Researcher: The target is the PTS transporter subunit EIIB from Reinekea.

Target sequence: MPEGGVAAEPADSVQPTAASPEHQQRASALLQELGGKDNVIGVLACATSRLRIELRQETQLDDTVLKTLGVTHVMKISDQVVHLLMGEQAADTEQALQSLLA

Starting minibinder: VAAYRNLSARDLERLLDRFADQLEAAASRREALRIFRRYSAVFRRYDEETFKGFTGQFEYLFRRIPD

Modeller: Every structure and outcome here comes from computational prediction, with nothing measured in a lab.

Researcher: What does E49N/K52A do to the binder?

Modeller: It leaves predicted binding about the same, so the starting design remains the parent. Both positions are on helix 4. N49 only grazes the target's V74 and M75, as the glutamate does. K52 brushes the target's H73, and A52 forms a backbone hydrogen bond to it, with no evident benefit.

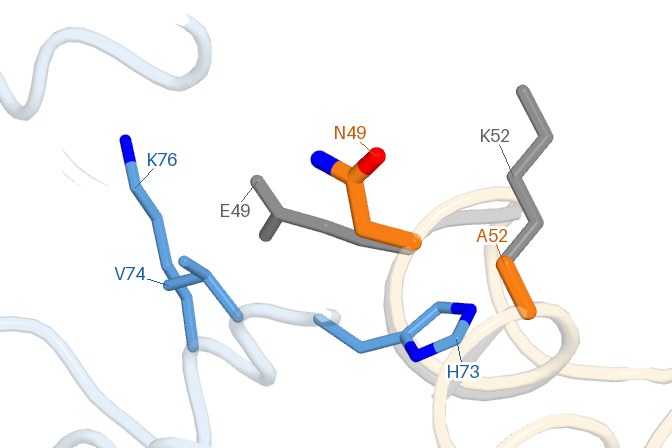
E49N/K52A with target H73, V74 and K76, showing old side chains in gray, new ones in orange and target residues in blue. Each close-up shows one of several predicted models, with close polar atoms joined by dashes; the text follows the consensus of the predictions, so the two can differ.

Researcher: And K52R/Q57R?

Modeller: That variant is predicted to bind worse and is dropped. Position 52 still just brushes the target's H73. Also on helix 4, Q57 hydrogen-bonds to the target's R50 and packs against R50 and L85. Arginine keeps the packing and bonds to the target's S49 instead, but puts a positive charge beside R50. Repulsion is a plausible cause, though the two mutations aren't separated.

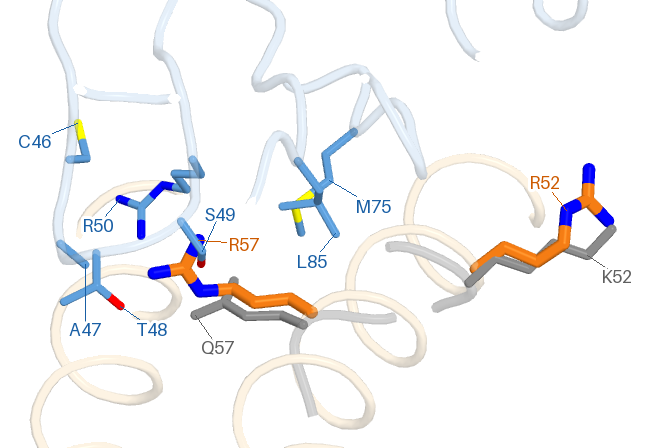
Q57R/K52R with target residues including S49, R50 and L85.

Researcher: How does E24D/Y60F compare?

Modeller: It is level by the score, and the parent stays. On helix 2, the shorter D24 loses the glutamate's hydrogen bond to the target's T48. On helix 4, F60 still rests against the target's S49 and G87 but lacks the hydroxyl that bonds to the E88 backbone. New contacts may compensate: binder R64 bonds to T48, and binder E49 packs against target V74.

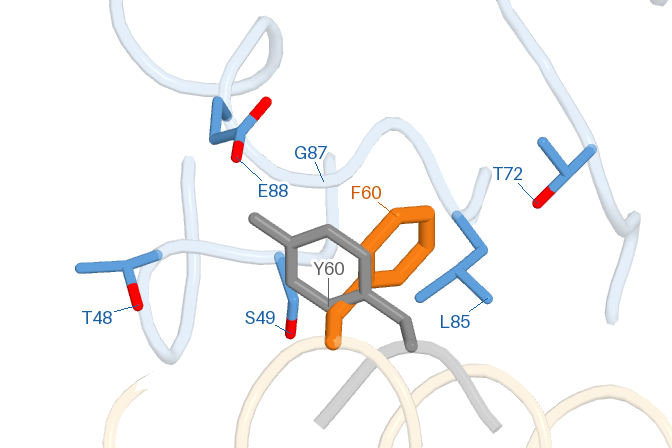
Y60F with target residues including S49, G87 and E88.

Researcher: What about L12F/A20Q, both on helix 2?

Modeller: The pair is predicted to weaken binding and isn't kept. F12 lies against the target's I77, as leucine does. While A20 hardly reaches the target's A47, Q20 packs against A47 and R50 and hydrogen-bonds to S49 and R50. Binder Q57 meanwhile switches its bond from R50 to S49. The glutamines may compete for R50, or the ring may fit poorly; added contacts don't guarantee a gain.

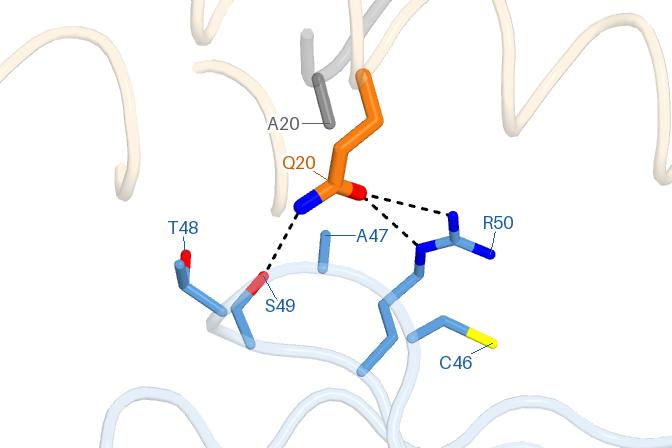
A20Q with target residues including A47, S49 and R50.

Researcher: What happens with E13Y/E24S/E49F?

Modeller: It is far inferior by the score and is discarded. No reliable pose emerges, so only the parent's contacts offer clues. E13, on helix 2, forms a salt bridge with the target's R52, hydrogen-bonds to H83 and packs against both and I77. Tyrosine cannot supply that charge. This is a likely cause, but E24's bond to target T48 and E49's light contact are altered too.

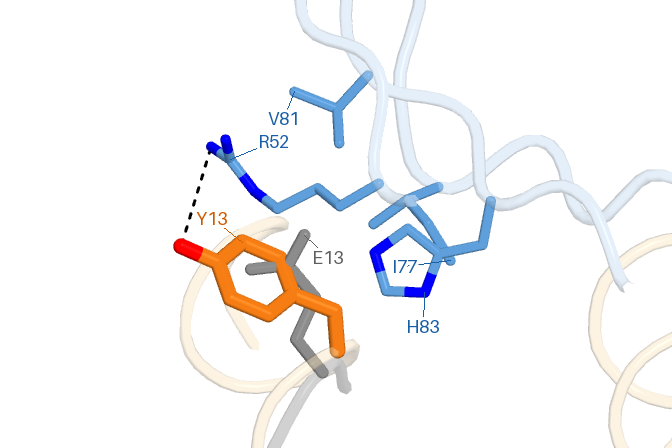
E13Y with target R52, I77, V81 and H83.

Researcher: And E13L/F54Y?

Modeller: Predicted binding is much worse, again without a trustworthy pose, so the parent stands. F54, on helix 4, only skims the target's M75. Leucine at 13 could offer packing, but neither the salt bridge to target R52 nor the hydrogen bond to H83, which makes it the stronger suspect.

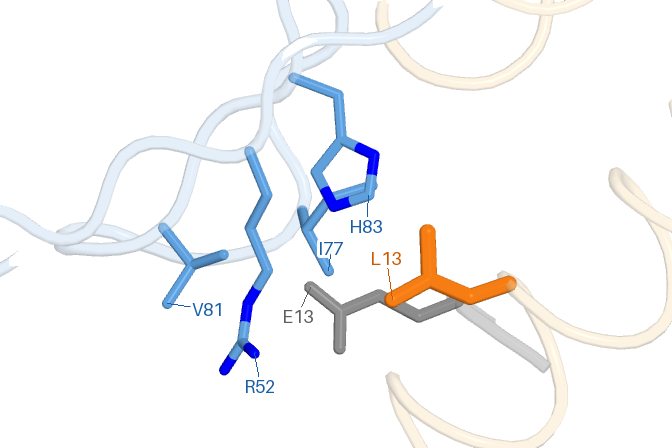
E13L with target R52, I77, V81 and H83.

Researcher: What does K52A/Q57E give?

Modeller: It is predicted to stabilize the complex and becomes the parent. A52, like the lysine, has little contact with the target's H73. E57 keeps the packing against target R50 and L85, hydrogen-bonds to S49 and forms a salt bridge with R50, which already pairs with D17 on the binder's helix 2. Since K52A appeared in a neutral variant and arginine at 57 in an inferior one, charge complementarity is the likeliest explanation.

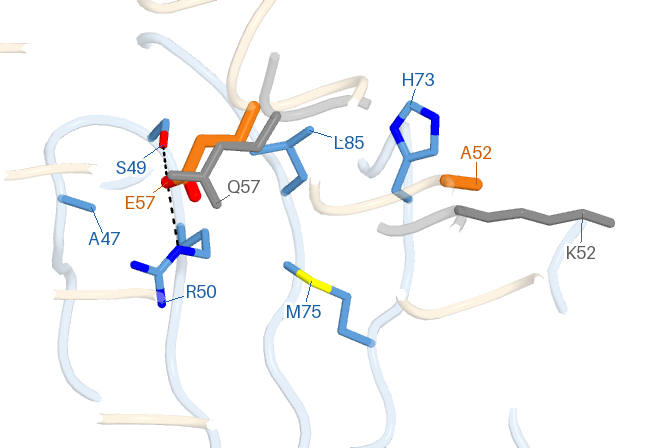
Q57E/K52A with target residues including S49, R50, H73 and L85.

Researcher: How does L16Y/R64E fare?

Modeller: It is predicted to destabilize the complex strongly and is set aside. L16, on helix 2, packs against the target's M75, and tyrosine reaches I77 as well. On helix 4, R64's faint contact with target T48 disappears with glutamate. The contacts don't explain so large a drop, though the ring may fit less well than leucine.

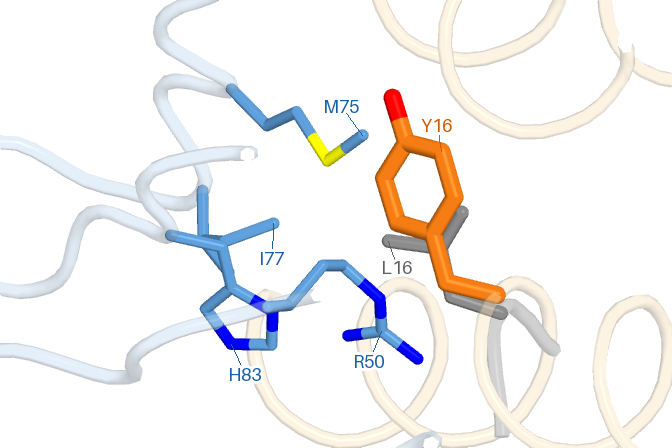
L16Y with target R50, M75, I77 and H83.

Researcher: What about F54Y/L61R?

Modeller: The score is essentially unmoved, and so is the parent. Y54 still only skims the target's M75. L61, on helix 4, grazes the target's A47 and T48, whereas arginine finds no steady partner, and binder E24 loses its bond to T48. Seeing F54Y tolerated here points further toward E13L as the trouble in their earlier pairing.

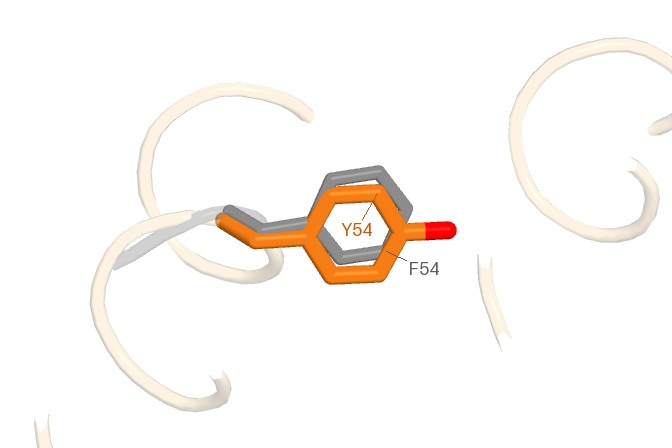
F54Y, with no target residue near enough to be drawn.

Researcher: And L16W/E57R?

Modeller: That is predicted to bind far worse and isn't carried forward. With no dependable pose, the cause is an inference. Arginine replaces E57's salt bridge partner charge with one that should repel the target's R50, while tryptophan puts a much larger group where L16 meets the target's M75. Either could contribute.

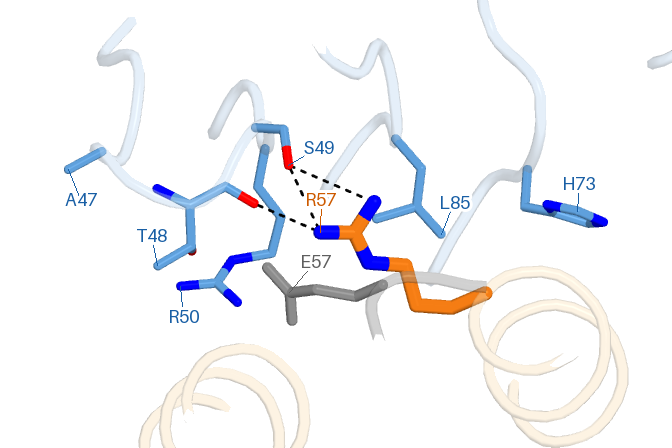
E57R with target residues including S49, R50 and L85.

Researcher: What comes of A9P/L61K?

Modeller: The variant is superior by the score and takes over as parent. On helix 2, position 9 shifts its packing from the target's I77 to S78. K61 turns leucine's marginal contact into hydrogen bonds with the target's T48 and the backbone of A47, although binder E57 stops packing against target L85. Lysine's amine seems to suit this loop in a way arginine didn't, but proline may share the credit.

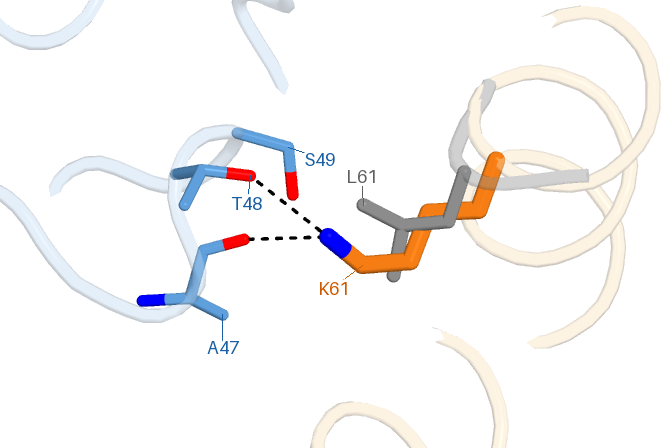
L61K with target A47, T48 and S49.

Researcher: How about P9N/G53Y?

Modeller: Binding is predicted to weaken sharply, so neither is kept. N9 leaves the target's S78 to pack against I77 and bond to its backbone. G53, on helix 4, lightly touches the target's H73, M75 and L85; tyrosine presses against these plus R50, V74 and H83. Despite the extra contacts, the helix may need a tiny residue here to sit properly against the target's strands.

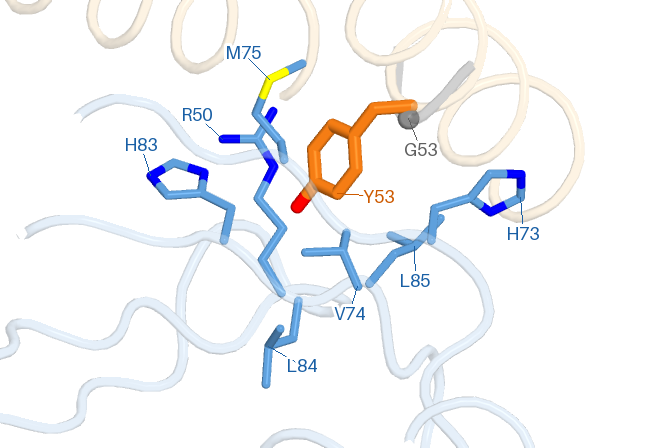
G53Y with target residues including R50, H73, M75, H83 and L85.

Researcher: What is the effect of D47S/E49N/T50V?

Modeller: Together they are predicted to strengthen binding, making this the parent. Binder position 47, in a loop, has no steady target contact either way, and position 50 on helix 4 still just brushes target M75 and K76. N49 now hydrogen-bonds to the backbone of the target's V74 and K76 and packs against M75, as suits an amide beside a strand. Binder L16 gains a backbone hydrogen bond to target R50, and E57 regains its L85 packing. E49N made no such bonds in its earlier, neutral variant, so context seems to matter.

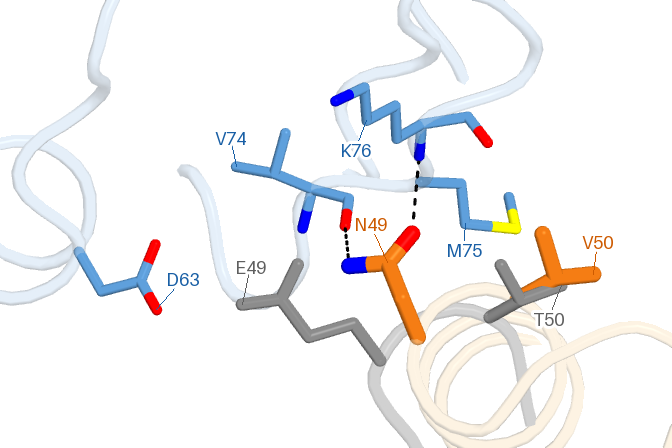
E49N/T50V with target residues including V74, M75 and K76.

Researcher: And E13K/L16M/A20L, all on helix 2?

Modeller: They are predicted to destabilize the complex severely, leaving no credible pose, and are dropped. Lysine at 13 would face the target's R52 with a like charge, which fits the poor results whenever this glutamate is replaced. But L16's contacts with target M75 and R50 are also at stake, and leucine adds bulk where A20 grazes target A47 and R50.

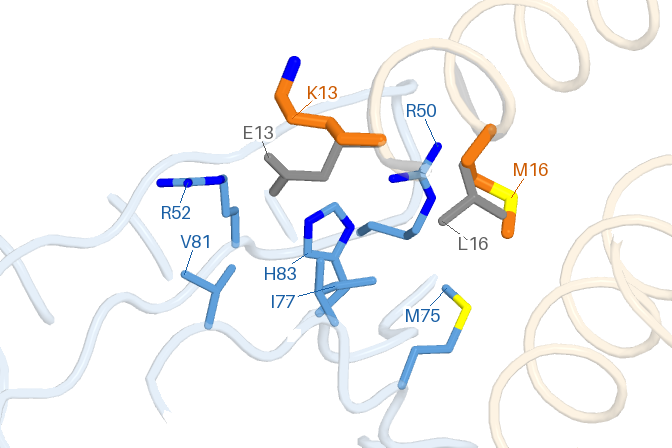
E13K/L16M, laid onto the earlier design's pose, with target residues including R50, R52, M75 and H83.

Researcher: Where does L12E/A52Y land?

Modeller: It is inferior by the score, and the parent stays. E12 keeps little of leucine's packing against the target's I77, as expected of a charged group by a hydrophobic one. Y52 packs against target H73 more than alanine does, but binder N49 loses its V74 bond and M75 packing, and L16 its bond to R50. Either mutation could be responsible.

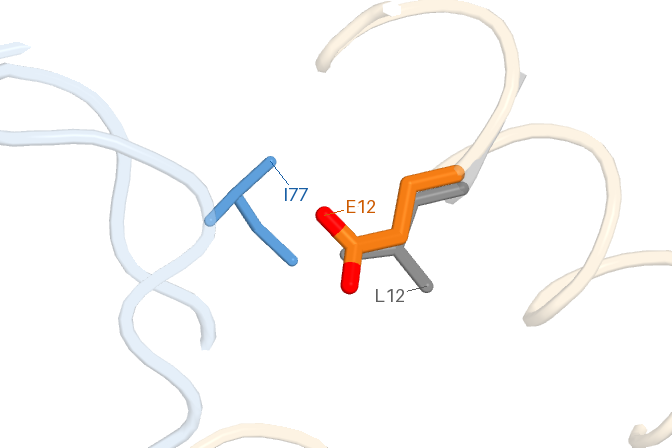
L12E with target I77.

Researcher: What does V1P/L23M do?

Modeller: It is predicted to bind better and becomes the parent. Neither position 1, in the terminal loop, nor 23, on helix 2, has steady target contact before or after. Binder E24 regains its hydrogen bond to the target's T48, so an indirect effect on the helix is possible, but direct contacts don't explain the gain.

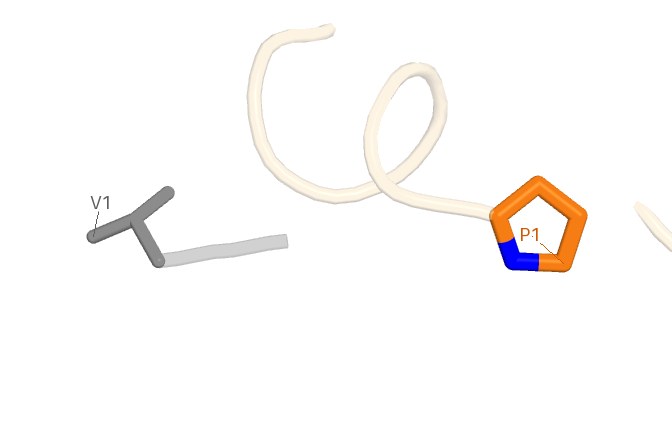
V1P, with the old binder laid onto the new pose and no target residue close enough to be drawn.

Researcher: And G53V/K61Y?

Modeller: This one is far inferior by the score and isn't retained. Y61 preserves lysine's hydrogen bonds to the target's A47 and T48, though not its charge. V53 packs against target H73 and M75, which glycine only grazes, while binder L16 and E24 lose their hydrogen bonds and N49 its M75 packing. Even valine may be large enough to shift the fit.

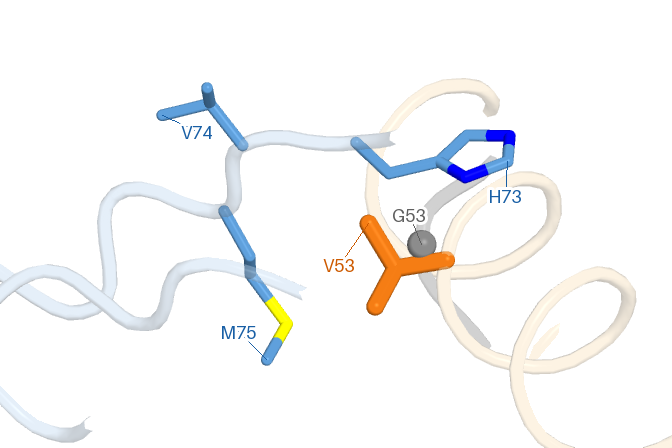
G53V with target H73, V74 and M75.

Researcher: What about V50W/G53F?

Modeller: Predicted binding is worse, so the parent stands. W50 packs against the target's M75 and I77, beyond valine's light touch, and F53 spreads over the strands, including target R50, H73, M75, H83 and L85. On helix 2, however, P9 and L12 lose their packing against target S78 and I77, and L16 trades its R50 bond for packing. The bulk may wedge that helix away.

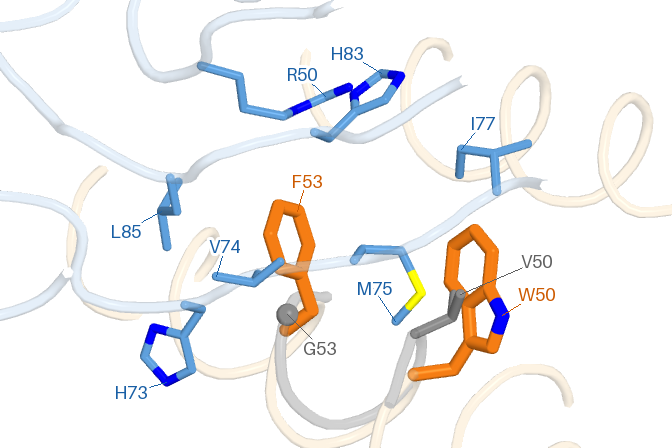
G53F/V50W with target residues including R50, H73, M75, I77 and L85.

Researcher: Which design is best overall?

Modeller: The one carrying V1P/A9P/L23M/D47S/E49N/T50V/K52A/Q57E/L61K. It is predicted to bind far better than the start, with a confidently modelled interface.

Final sequence: PAAYRNLSPRDLERLLDRFADQMEAAASRREALRIFRRYSAVFRRYSENVFAGFTGEFEYKFRRIPD

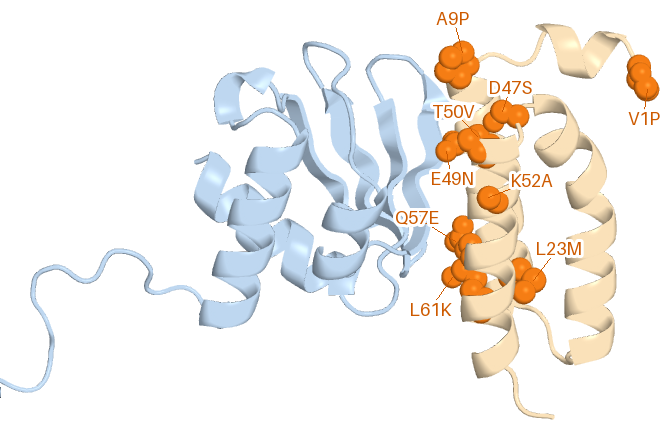
The final complex, with the target in pale blue, the binder in pale orange and side chains that differ from the start as orange spheres.

Researcher: So what does this target want from a binder?

Modeller: The predictions favor acidic side chains facing its arginines: binder E13 at target R52 and H83, and D17 and E57 at R50. They favor leucines at 12 and 16 against the target's I77 and M75, with P9 by S78. Polar groups line the edges: binder N49 and Y46 bond to the backbone of the V74 to I77 strand, E24 and K61 to the loop at A47 and T48, and Y60 to the E88 backbone, although the variant lacking the E24 and Y60 bonds holds level.

Because the mutations come in combinations, the cautions are inferences. The predictions argue against replacing E13, putting a positive charge at 57, placing aromatics at 12 or 16 or an acid at 12, and enlarging G53, however many contacts the larger side chain adds.